Engineer: The target is a bacterial acylphosphatase-like domain-containing protein, possibly just one domain of it, and the binder is an antibody Fv.

Target sequence: MHKCLIITFSVLSQDDFLRGFIQKNAAKFGLEGTAQFIEDGLVKIHACGAKDEVDNFLDLLHKSAAEKGLEDIEIEPFMKDRDFRGIFRVIGEE

Starting design: VH: EVQLQQSGPELEKPGASVKISCKASGYTFTVNIFNWVKQSNGKSLEWIGNIRRLTDEISYNQKFKGRATLTVDKSSSTAYMQLKSLTSEDSAVYYCARLEISKVAFAYWGQGTTLTVSS VL: DIQMTQSPASLSASVGETVTITCRASKNVDIYLAWYQQKQGKSPQLLVYNADDLAEGVPSRFSGSGSGTQFSLKINSLQPEDFGSYYCQHSLEVPLTFGGGTKLEIK

Structure prediction before any mutation:
């Protein structure tokens, strides 16, 4: 079945490696949505996909937390109210 | 494995205040939203509110807004719920609860804190 | 607020029977519904999340189903340890709300 989550976490350093990691793995799991890199080290991800694939992406983030310097992962569901067109995009603060 | 340890039973008089603690331990600290739940008469469950460690954002059930205060001490991973202007209707068991990542459900519950308010 | 209407409020059944508890949401909560079991004097324990996913360690005789506004918890071949109270809860938006509970008594 289908699942949509907002995933928010903080990072010690926002770099291109983390952006690529998120893009690659979200695409690998067939997710659609966005990842927003926000000021003060916050990253907010809107991810929709098959329930198991969203869970796989979250498990990857959790397992990578210490290595990637991710802190305080938070999740909440949302009702899909827009079409992501089957695409997952990384959006920078700039 | 996450464990939630709550402070012990409380006995108070009407009009007093109480502060209940919930200490988290374990390796899944990456999900840091503390939720509080009231259980009345051993049956009715009511969500009081939550506090997000990441953003310090607090959401209250409107029924408890103005009487409940949620705080968190990030250094000790301890959440607190303060309830003021107590009445006998506040006599209940109070739980803290947290999500497990990917479940969007309360996978972890404290053991409960019994509050008795009597004159 | 989303109201969760749970039925029945109580039921008695024999070991080996199959029972079904239902939960209705006043608004579409998609799949974001959980079921909890609570034994007398204990904290609630998660049984089902995302409407139909079993929590770790939960016996396969439990199953959740539904989406949107209509949900069910089914317990096949009841065992003595299944005695207790059951609650549904939506997690779509604040305030999170619970059903009124179902007390399951085993004869």
């Amino acid at each position: 079945m289908h699942k949509c989550l907002i995933i928010t976490f903080s990072v010690l350093s926002q770099d291109d490696f983390l952006r690529g990691f998120i893009q690659k793995n979200a695409a690998k799991f067939g997710l659609e949505g966005t990842a927003q890199f926000i000021e003060d080290g916050l990253v907010k991800i809107h991810a929709c996909g098959a329930k198991d694939e969203v869970d796989n992406f979250l498990d990857l983030l959790h397992k990578s937390a210490a290595e990637k310097g991710l802190e305080d992962i938070e999740i909440e569901p949302f009702m899909k109210d827009r079409d992501f067109r089957g695409i997952f995009r990384v959006i920078g603060e700039e | 494995e996450v464990q939630l340890q709550q402070s012990g039973p409380e006995l108070e008089k009407p009009g007093a205040s109480v502060k209940i603690s919930c200490k988290a331990s374990g390796y899944t600290f990456t999900v840091n939203i503390f939720n509080w739940v009231k259980q009345s008469n051993g049956k009715s469950l009511e969500w009081i509110g939550n506090i997000r460690r990441l953003t310090d954002e607090i959401s209250y059930n409107q029924k408890f807004k103005g009487r409940a205060t949620l705080t968190v001490d990030k250094s000790s991973s301890t959440a607190y719920m303060q309830l003021k202007s107590l009445t006998s209707e506040d006599s209940a068991v109070y739980y803290c609860a947290r999500l497990e990542i990917s479940k969007v459900a309360f996978a972890y519950w404290g053991q409960g804190t019994t509050l008795t308010v009597s004159s | 607020d989303i109201q969760m209407t749970q039925s029945p409020a109580s039921l008695s059944a024999s070991v080996g029977e199959t029972v079904t508890i239902t939960c209705r949401a006043s608004k579409n909560v998609d799949i974001y519904l959980a079921w909890y079991q609570q034994k007398q004097g204990k904290s609630p324990q998660l049984l089902v999340y995302n409407a139909d996913d079993l929590a770790e360690g939960v016996p396969s005789r439990f199953s959740g189903s539904g989406s949107g506004t209509q949900f069910s918890l089914k317990i096949n071949s009841l065992q003595p340890e299944d005695f207790g109270s059951y609650y549904c809860q939506h997690s779509l938006e604040v305030p999170l709300t619970f059903g009124g509970g179902t007390k399951l008594e085993i004869k």

Where is the site?

Analyst: It spans a target helix from K51 to K63, strand residues near the N-terminus, and the loop and strand from D72 to M79. Numbering is sequential along each chain, including the antibody's. All structures and outcomes here are computed, not measured.

Engineer: How does heavy-chain R52F, in CDR-H2, compare with the starting design, our reference?

Analyst: It ranks far lower. The arginine forms salt bridges with target E74 and E76, while the phenylalanine mutant cannot be placed reliably on the target. An uncharged ring is probably a poor partner for this acidic strand.

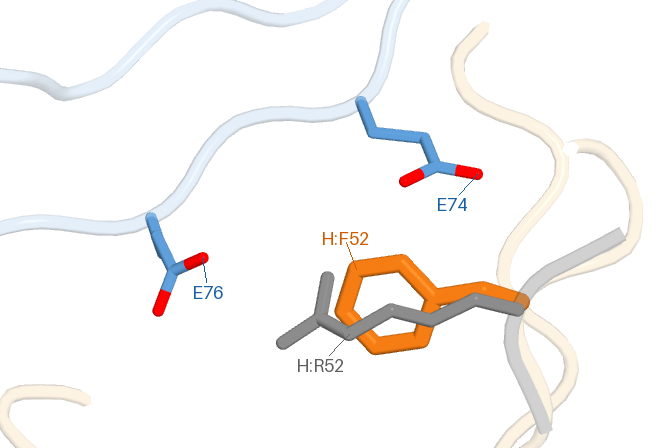
Heavy-chain R52F beside target E74 and E76, with the old side chain gray, the new one orange and target residues blue. These views use one predicted model apiece and draw its polar contacts as dashes; only those that persist from model to model count as bonds in the text.

Engineer: What about heavy-chain I101K, in CDR-H3?

Analyst: That comes out ahead in the prediction and becomes the reference. Isoleucine touches target L58, H62 and I73, and lysine keeps only H62. However, heavy-chain L99 now meets target I75, and heavy-chain S102 hydrogen-bonds to target D55. The loop may settle better, and a positive charge may suit the acidic helix, though the lysine makes no salt bridge.

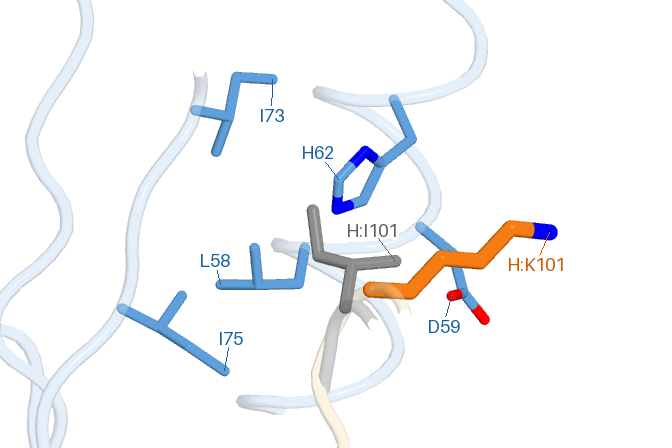
Heavy-chain I101K with target L58, D59, H62, I73 and I75.

Engineer: And heavy-chain R53S together with light-chain D52S, in CDR-H2 and CDR-L2?

Analyst: The pair falls far behind. Heavy-chain R53 gives up a salt bridge with target D72 and a backbone hydrogen bond to target E74. Light-chain D52 loses its salt bridge with target K51 and its contact with target M1. Both serines merely graze the target, and either change could be responsible.

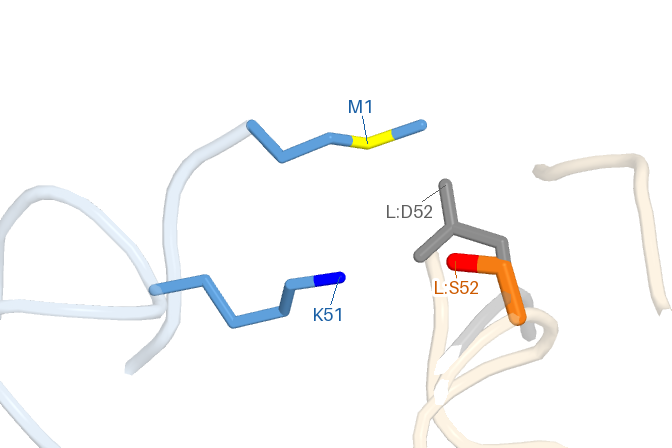
Light-chain D52S with target M1 and K51.

Engineer: Suppose we combine heavy-chain F29R and light-chain Y32G, in CDR-H1 and CDR-L1.

Analyst: That mutant ranks much lower, with no dependable binding geometry. The phenylalanine only brushes target L70 through I73, whereas the tyrosine rests against target P77 and hydrogen-bonds to the backbone of target C4. Removing that ring is a plausible cause, but the arginine could also be disruptive.

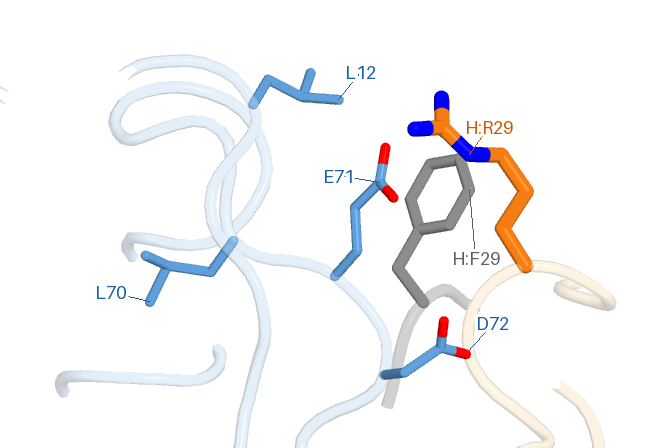
Heavy-chain F29R, laid onto the reference's pose, with target L12, L70, E71 and D72.

Engineer: What does light-chain Y32F do by itself?

Analyst: It ranks about level, so the reference stays. Phenylalanine loses the hydrogen bond to target C4, but keeps target P77 and adds contact with target K3. The ring seems to matter more than its hydroxyl.

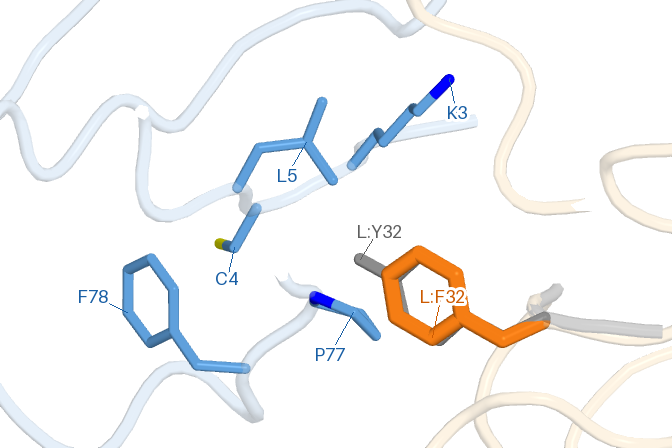
Light-chain Y32F with target K3, C4, L5, P77 and F78.

Engineer: How about heavy-chain I33G with heavy-chain L54N, in CDR-H1 and CDR-H2?

Analyst: The ranking hardly moves, and neither is kept. Glycine gives up most of the isoleucine's contact with target E74. Leucine lies against target T8, F9, L42, D72 and E74, with a backbone hydrogen bond to E74. Asparagine keeps only the D72 and E74 packing, but hydrogen-bonds to T8 and the D72 backbone, which may compensate.

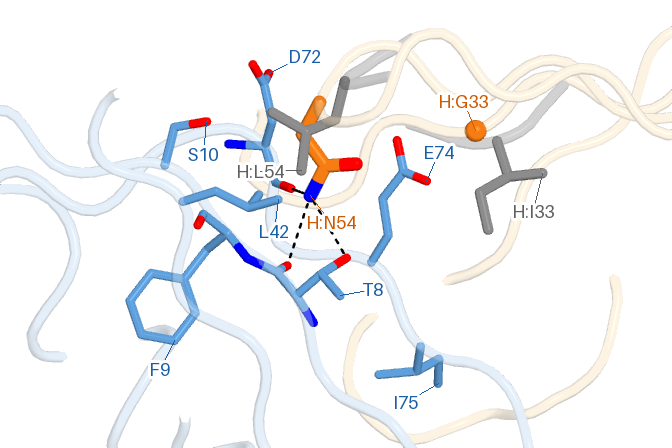
Heavy-chain L54N and I33G with target T8, F9, L42, D72 and E74.

Engineer: Where does light-chain L92Y, in CDR-L3, land?

Analyst: Far behind in the prediction. Leucine makes a nonpolar contact with target M79, and with tyrosine the placement of the antibody becomes uncertain. The larger, stiffer side chain may not fit there.

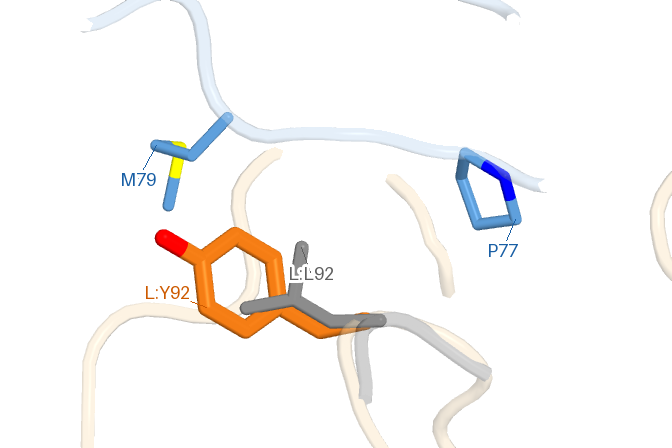
Light-chain L92Y, laid onto the reference's pose, with target P77 and M79.

Engineer: And heavy-chain L99S, in CDR-H3?

Analyst: It ranks lower. Leucine sits against target I75, while serine has no lasting contact with the target, and light-chain D52 also loses touch with target M1. A small polar side chain probably leaves the hydrophobic isoleucine without a partner.

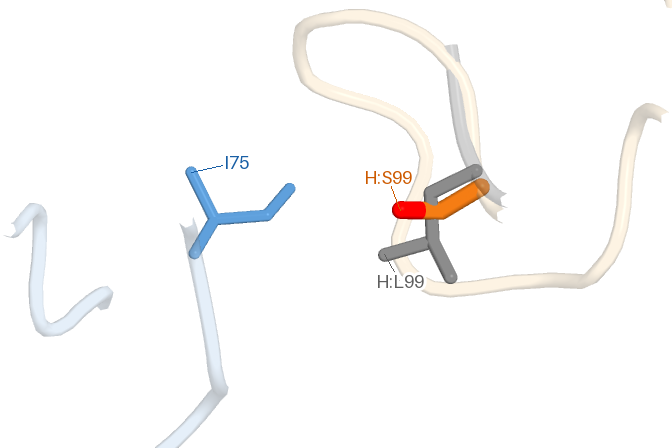
Heavy-chain L99S with target I75.

Engineer: What happens with heavy-chain N32D, in CDR-H1?

Analyst: This one comes out behind. Asparagine hydrogen-bonds to target D72, whereas aspartate puts a negative charge beside it. The shapes are nearly identical, so trading a hydrogen bond for repulsion is the likely cost.

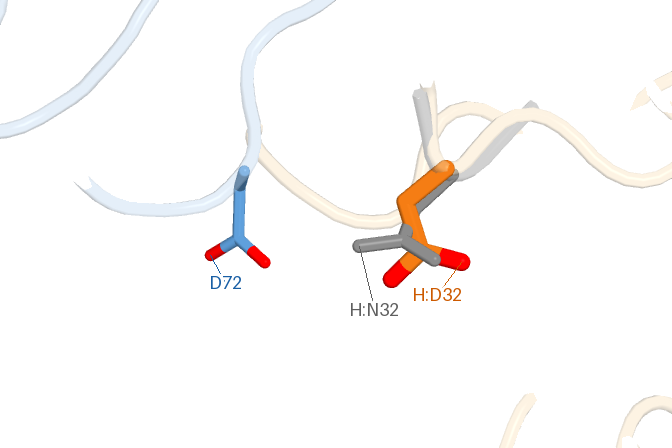
Heavy-chain N32D with target D72.

Engineer: And heavy-chain N32E paired with heavy-chain R52T?

Analyst: Together they rank far lower, and the prediction finds no reliable arrangement. The original residues hydrogen-bond to target D72 and form salt bridges with target E74 and E76, respectively. Adding an acid and removing a base probably both work against this negative surface, though their effects cannot be separated.

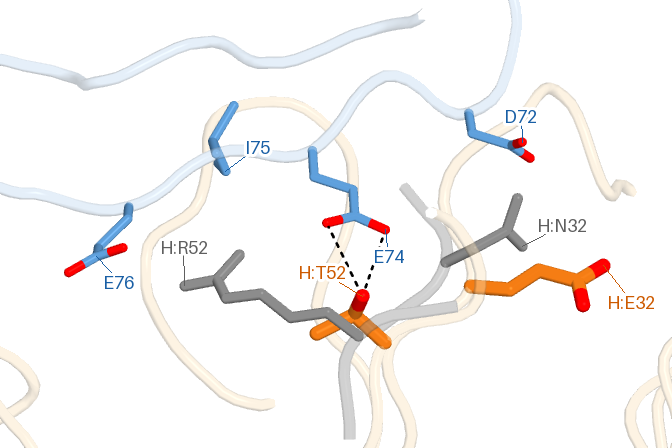
Heavy-chain R52T and N32E with target D72, E74, I75 and E76.

Engineer: How does heavy-chain R52F fare now that the reference carries heavy-chain I101K?

Analyst: It again comes out far behind. The arginine still pairs with target E74 and E76, and the mutant again has no trustworthy placement. The CDR-H3 lysine apparently cannot make up for that loss.

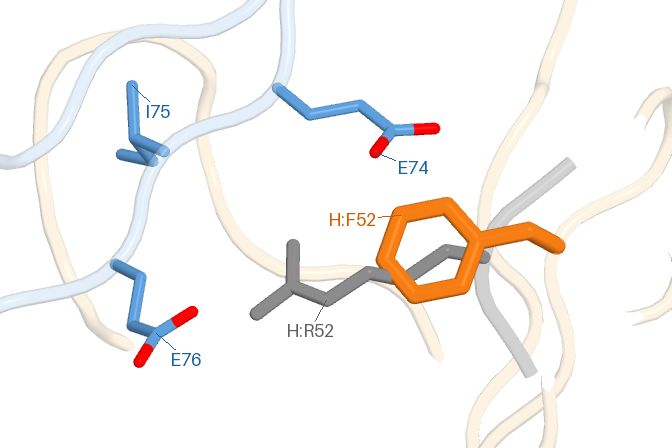
Heavy-chain R52F, laid onto the reference's pose, with target E74, I75 and E76.

Engineer: What about heavy-chain I33V?

Analyst: The prediction is essentially unchanged, as is the reference. Valine leans against target E74 just as isoleucine does, so the extra carbon seems to add little.

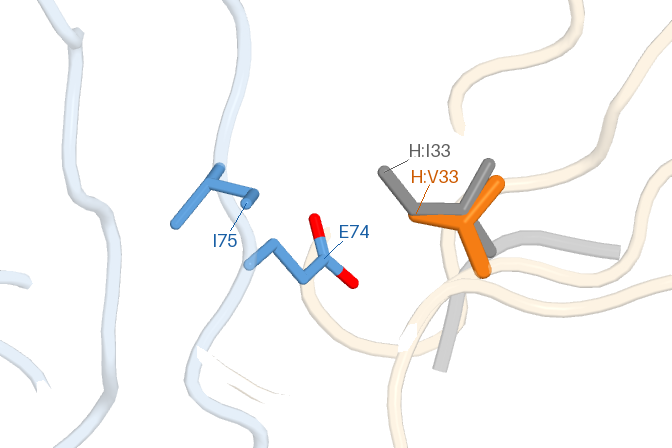
Heavy-chain I33V with target E74 and I75.

Engineer: And heavy-chain L54P?

Analyst: That ranks lower. Proline still covers target T8, F9, L42 and D72 and adds S10, but loses the packing and backbone hydrogen bond with target E74. It has no backbone NH and stiffens the loop. Unlike asparagine at this position, it offers no replacement hydrogen bonds, which may explain the difference.

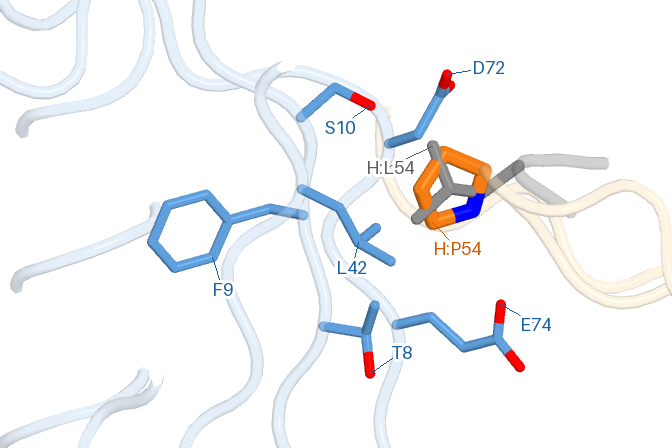
Heavy-chain L54P with target T8, F9, S10, L42, D72 and E74.

Engineer: How does light-chain D30S, in CDR-L1, do?

Analyst: It ranks higher and is the new reference. Both side chains touch target M79, so that contact does not explain the gain. Elsewhere, light-chain Y32 gains contact with target K3 and light-chain N50 hydrogen-bonds to target D55, while light-chain D53 loses some packing against target K51. Removing a charge beside methionine may let the light chain settle better.

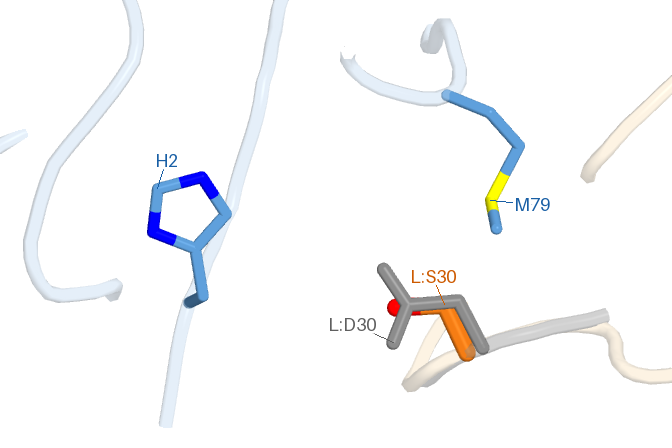
Light-chain D30S with target H2 and M79.

Engineer: What does heavy-chain N32R give?

Analyst: A lower ranking. The hydrogen bond to target D72 disappears, and arginine only skims target D72 through E74, forming no salt bridge. Light-chain Y32 also loses target K3. With aspartate behind too, this position seems to prefer a short, neutral hydrogen-bonding group to either charge.

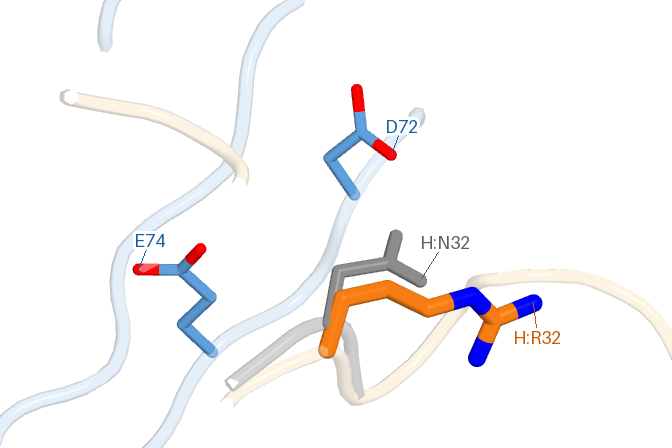
Heavy-chain N32R with target D72 and E74.

Engineer: And heavy-chain L54H with light-chain D52Y?

Analyst: They come out a long way behind. Histidine touches target D72 and hydrogen-bonds to target E74, but abandons target T8, F9 and L42. Tyrosine contacts target M1 in place of the salt bridge with target K51. Heavy-chain R53 also loses its backbone hydrogen bond to E74, and light-chain I31 and Y32 lose target K3. Both chains give up contacts, so neither change can be singled out.

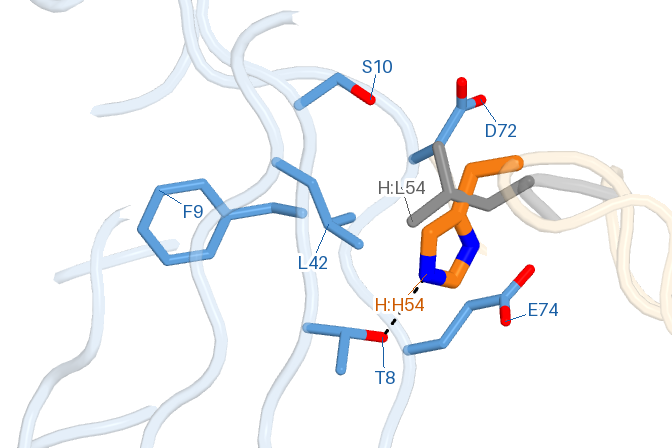
Heavy-chain L54H with target T8, F9, S10, L42, D72 and E74.

Engineer: What about heavy-chain R53L with heavy-chain E57R, both in CDR-H2?

Analyst: This mutant comes out ahead, and both changes enter the reference. Leucine drops the salt bridge with target D72 but keeps the backbone hydrogen bond to target E74. At position 57, glutamate has no steady contact, while arginine forms a salt bridge with target E76. Heavy-chain R52 trades its salt bridges for a hydrogen bond to the target I75 backbone. Heavy-chain N32 and T55 gain backbone hydrogen bonds to target I73 and E74, respectively, and heavy-chain T30 leaves target H62. Moving the positive charge may seat the loops better along the strand, but the credit belongs to the pair.

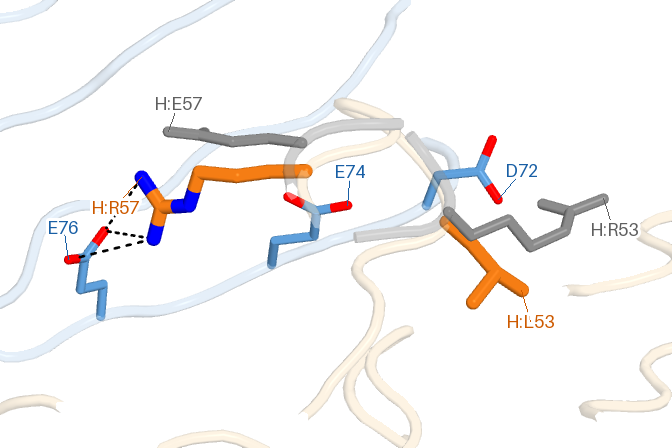
Heavy-chain R53L and E57R with target D72, E74 and E76.

Engineer: And heavy-chain I33D with light-chain D53F, in CDR-H1 and CDR-L2?

Analyst: That pair ranks far lower. The new aspartate loses the isoleucine's contact with target E74, perhaps through repulsion. Phenylalanine removes a negative charge near target D52 and D55, but replaces a salt bridge with target K51 by simple packing. Heavy-chain L53 also loses its backbone hydrogen bond to E74. Either change could drive the drop.

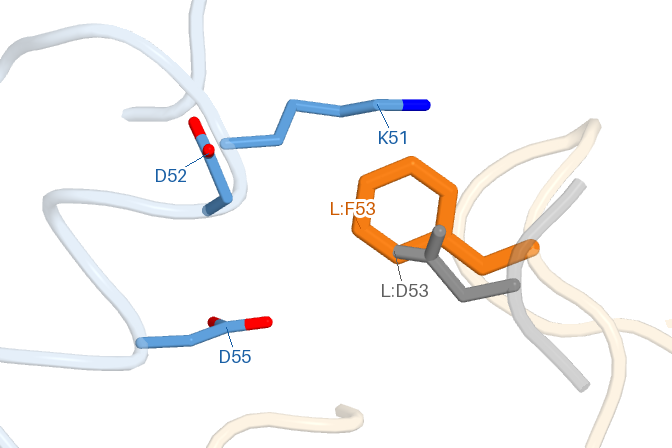
Light-chain D53F with target K51, D52 and D55.

Engineer: Which design is best overall?

Analyst: The one carrying heavy-chain R53L, E57R and I101K with light-chain D30S. It ranks far higher than the start, and its interface is predicted with confidence.

Final design: VH: EVQLQQSGPELEKPGASVKISCKASGYTFTVNIFNWVKQSNGKSLEWIGNIRLLTDRISYNQKFKGRATLTVDKSSSTAYMQLKSLTSEDSAVYYCARLEKSKVAFAYWGQGTTLTVSS VL: DIQMTQSPASLSASVGETVTITCRASKNVSIYLAWYQQKQGKSPQLLVYNADDLAEGVPSRFSGSGSGTQFSLKINSLQPEDFGSYYCQHSLEVPLTFGGGTKLEIK

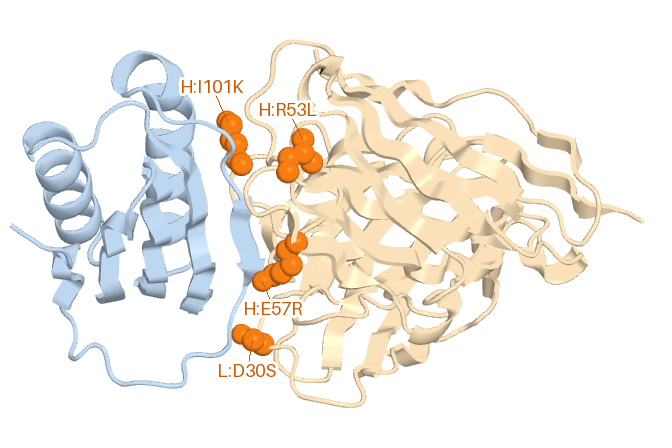
The whole final complex, with the target pale blue, the binder pale orange and side chains that differ from the start as orange spheres.

Engineer: So what does this target want from a binder?

Analyst: Along target D72 to E76, the predictions favor hydrogen bonds and well-placed positive charge. That means arginine at heavy-chain 52, neutral asparagine at heavy-chain 32, and leucine at heavy-chain 53 paired with arginine at 57. Near the target helix, they favor lysine at heavy-chain 101, with heavy-chain S102 bonding to target D55.

They also favor nonpolar partners: heavy-chain L54 against target F9 and L42, heavy-chain L99 against target I75, and light-chain L92 against target M79, where light-chain 30 prefers serine to aspartate. Tyrosine or phenylalanine serves at light-chain 32, against target P77, and isoleucine or valine at heavy-chain 33. Light-chain D52 and D53 pair with target K51 and look worth keeping, although neither is changed alone.

The predictions disfavor new acids facing the acidic stretch, either charge at heavy-chain 32, phenylalanine at heavy-chain 52, proline at heavy-chain 54, serine at heavy-chain 99 and tyrosine at light-chain 92.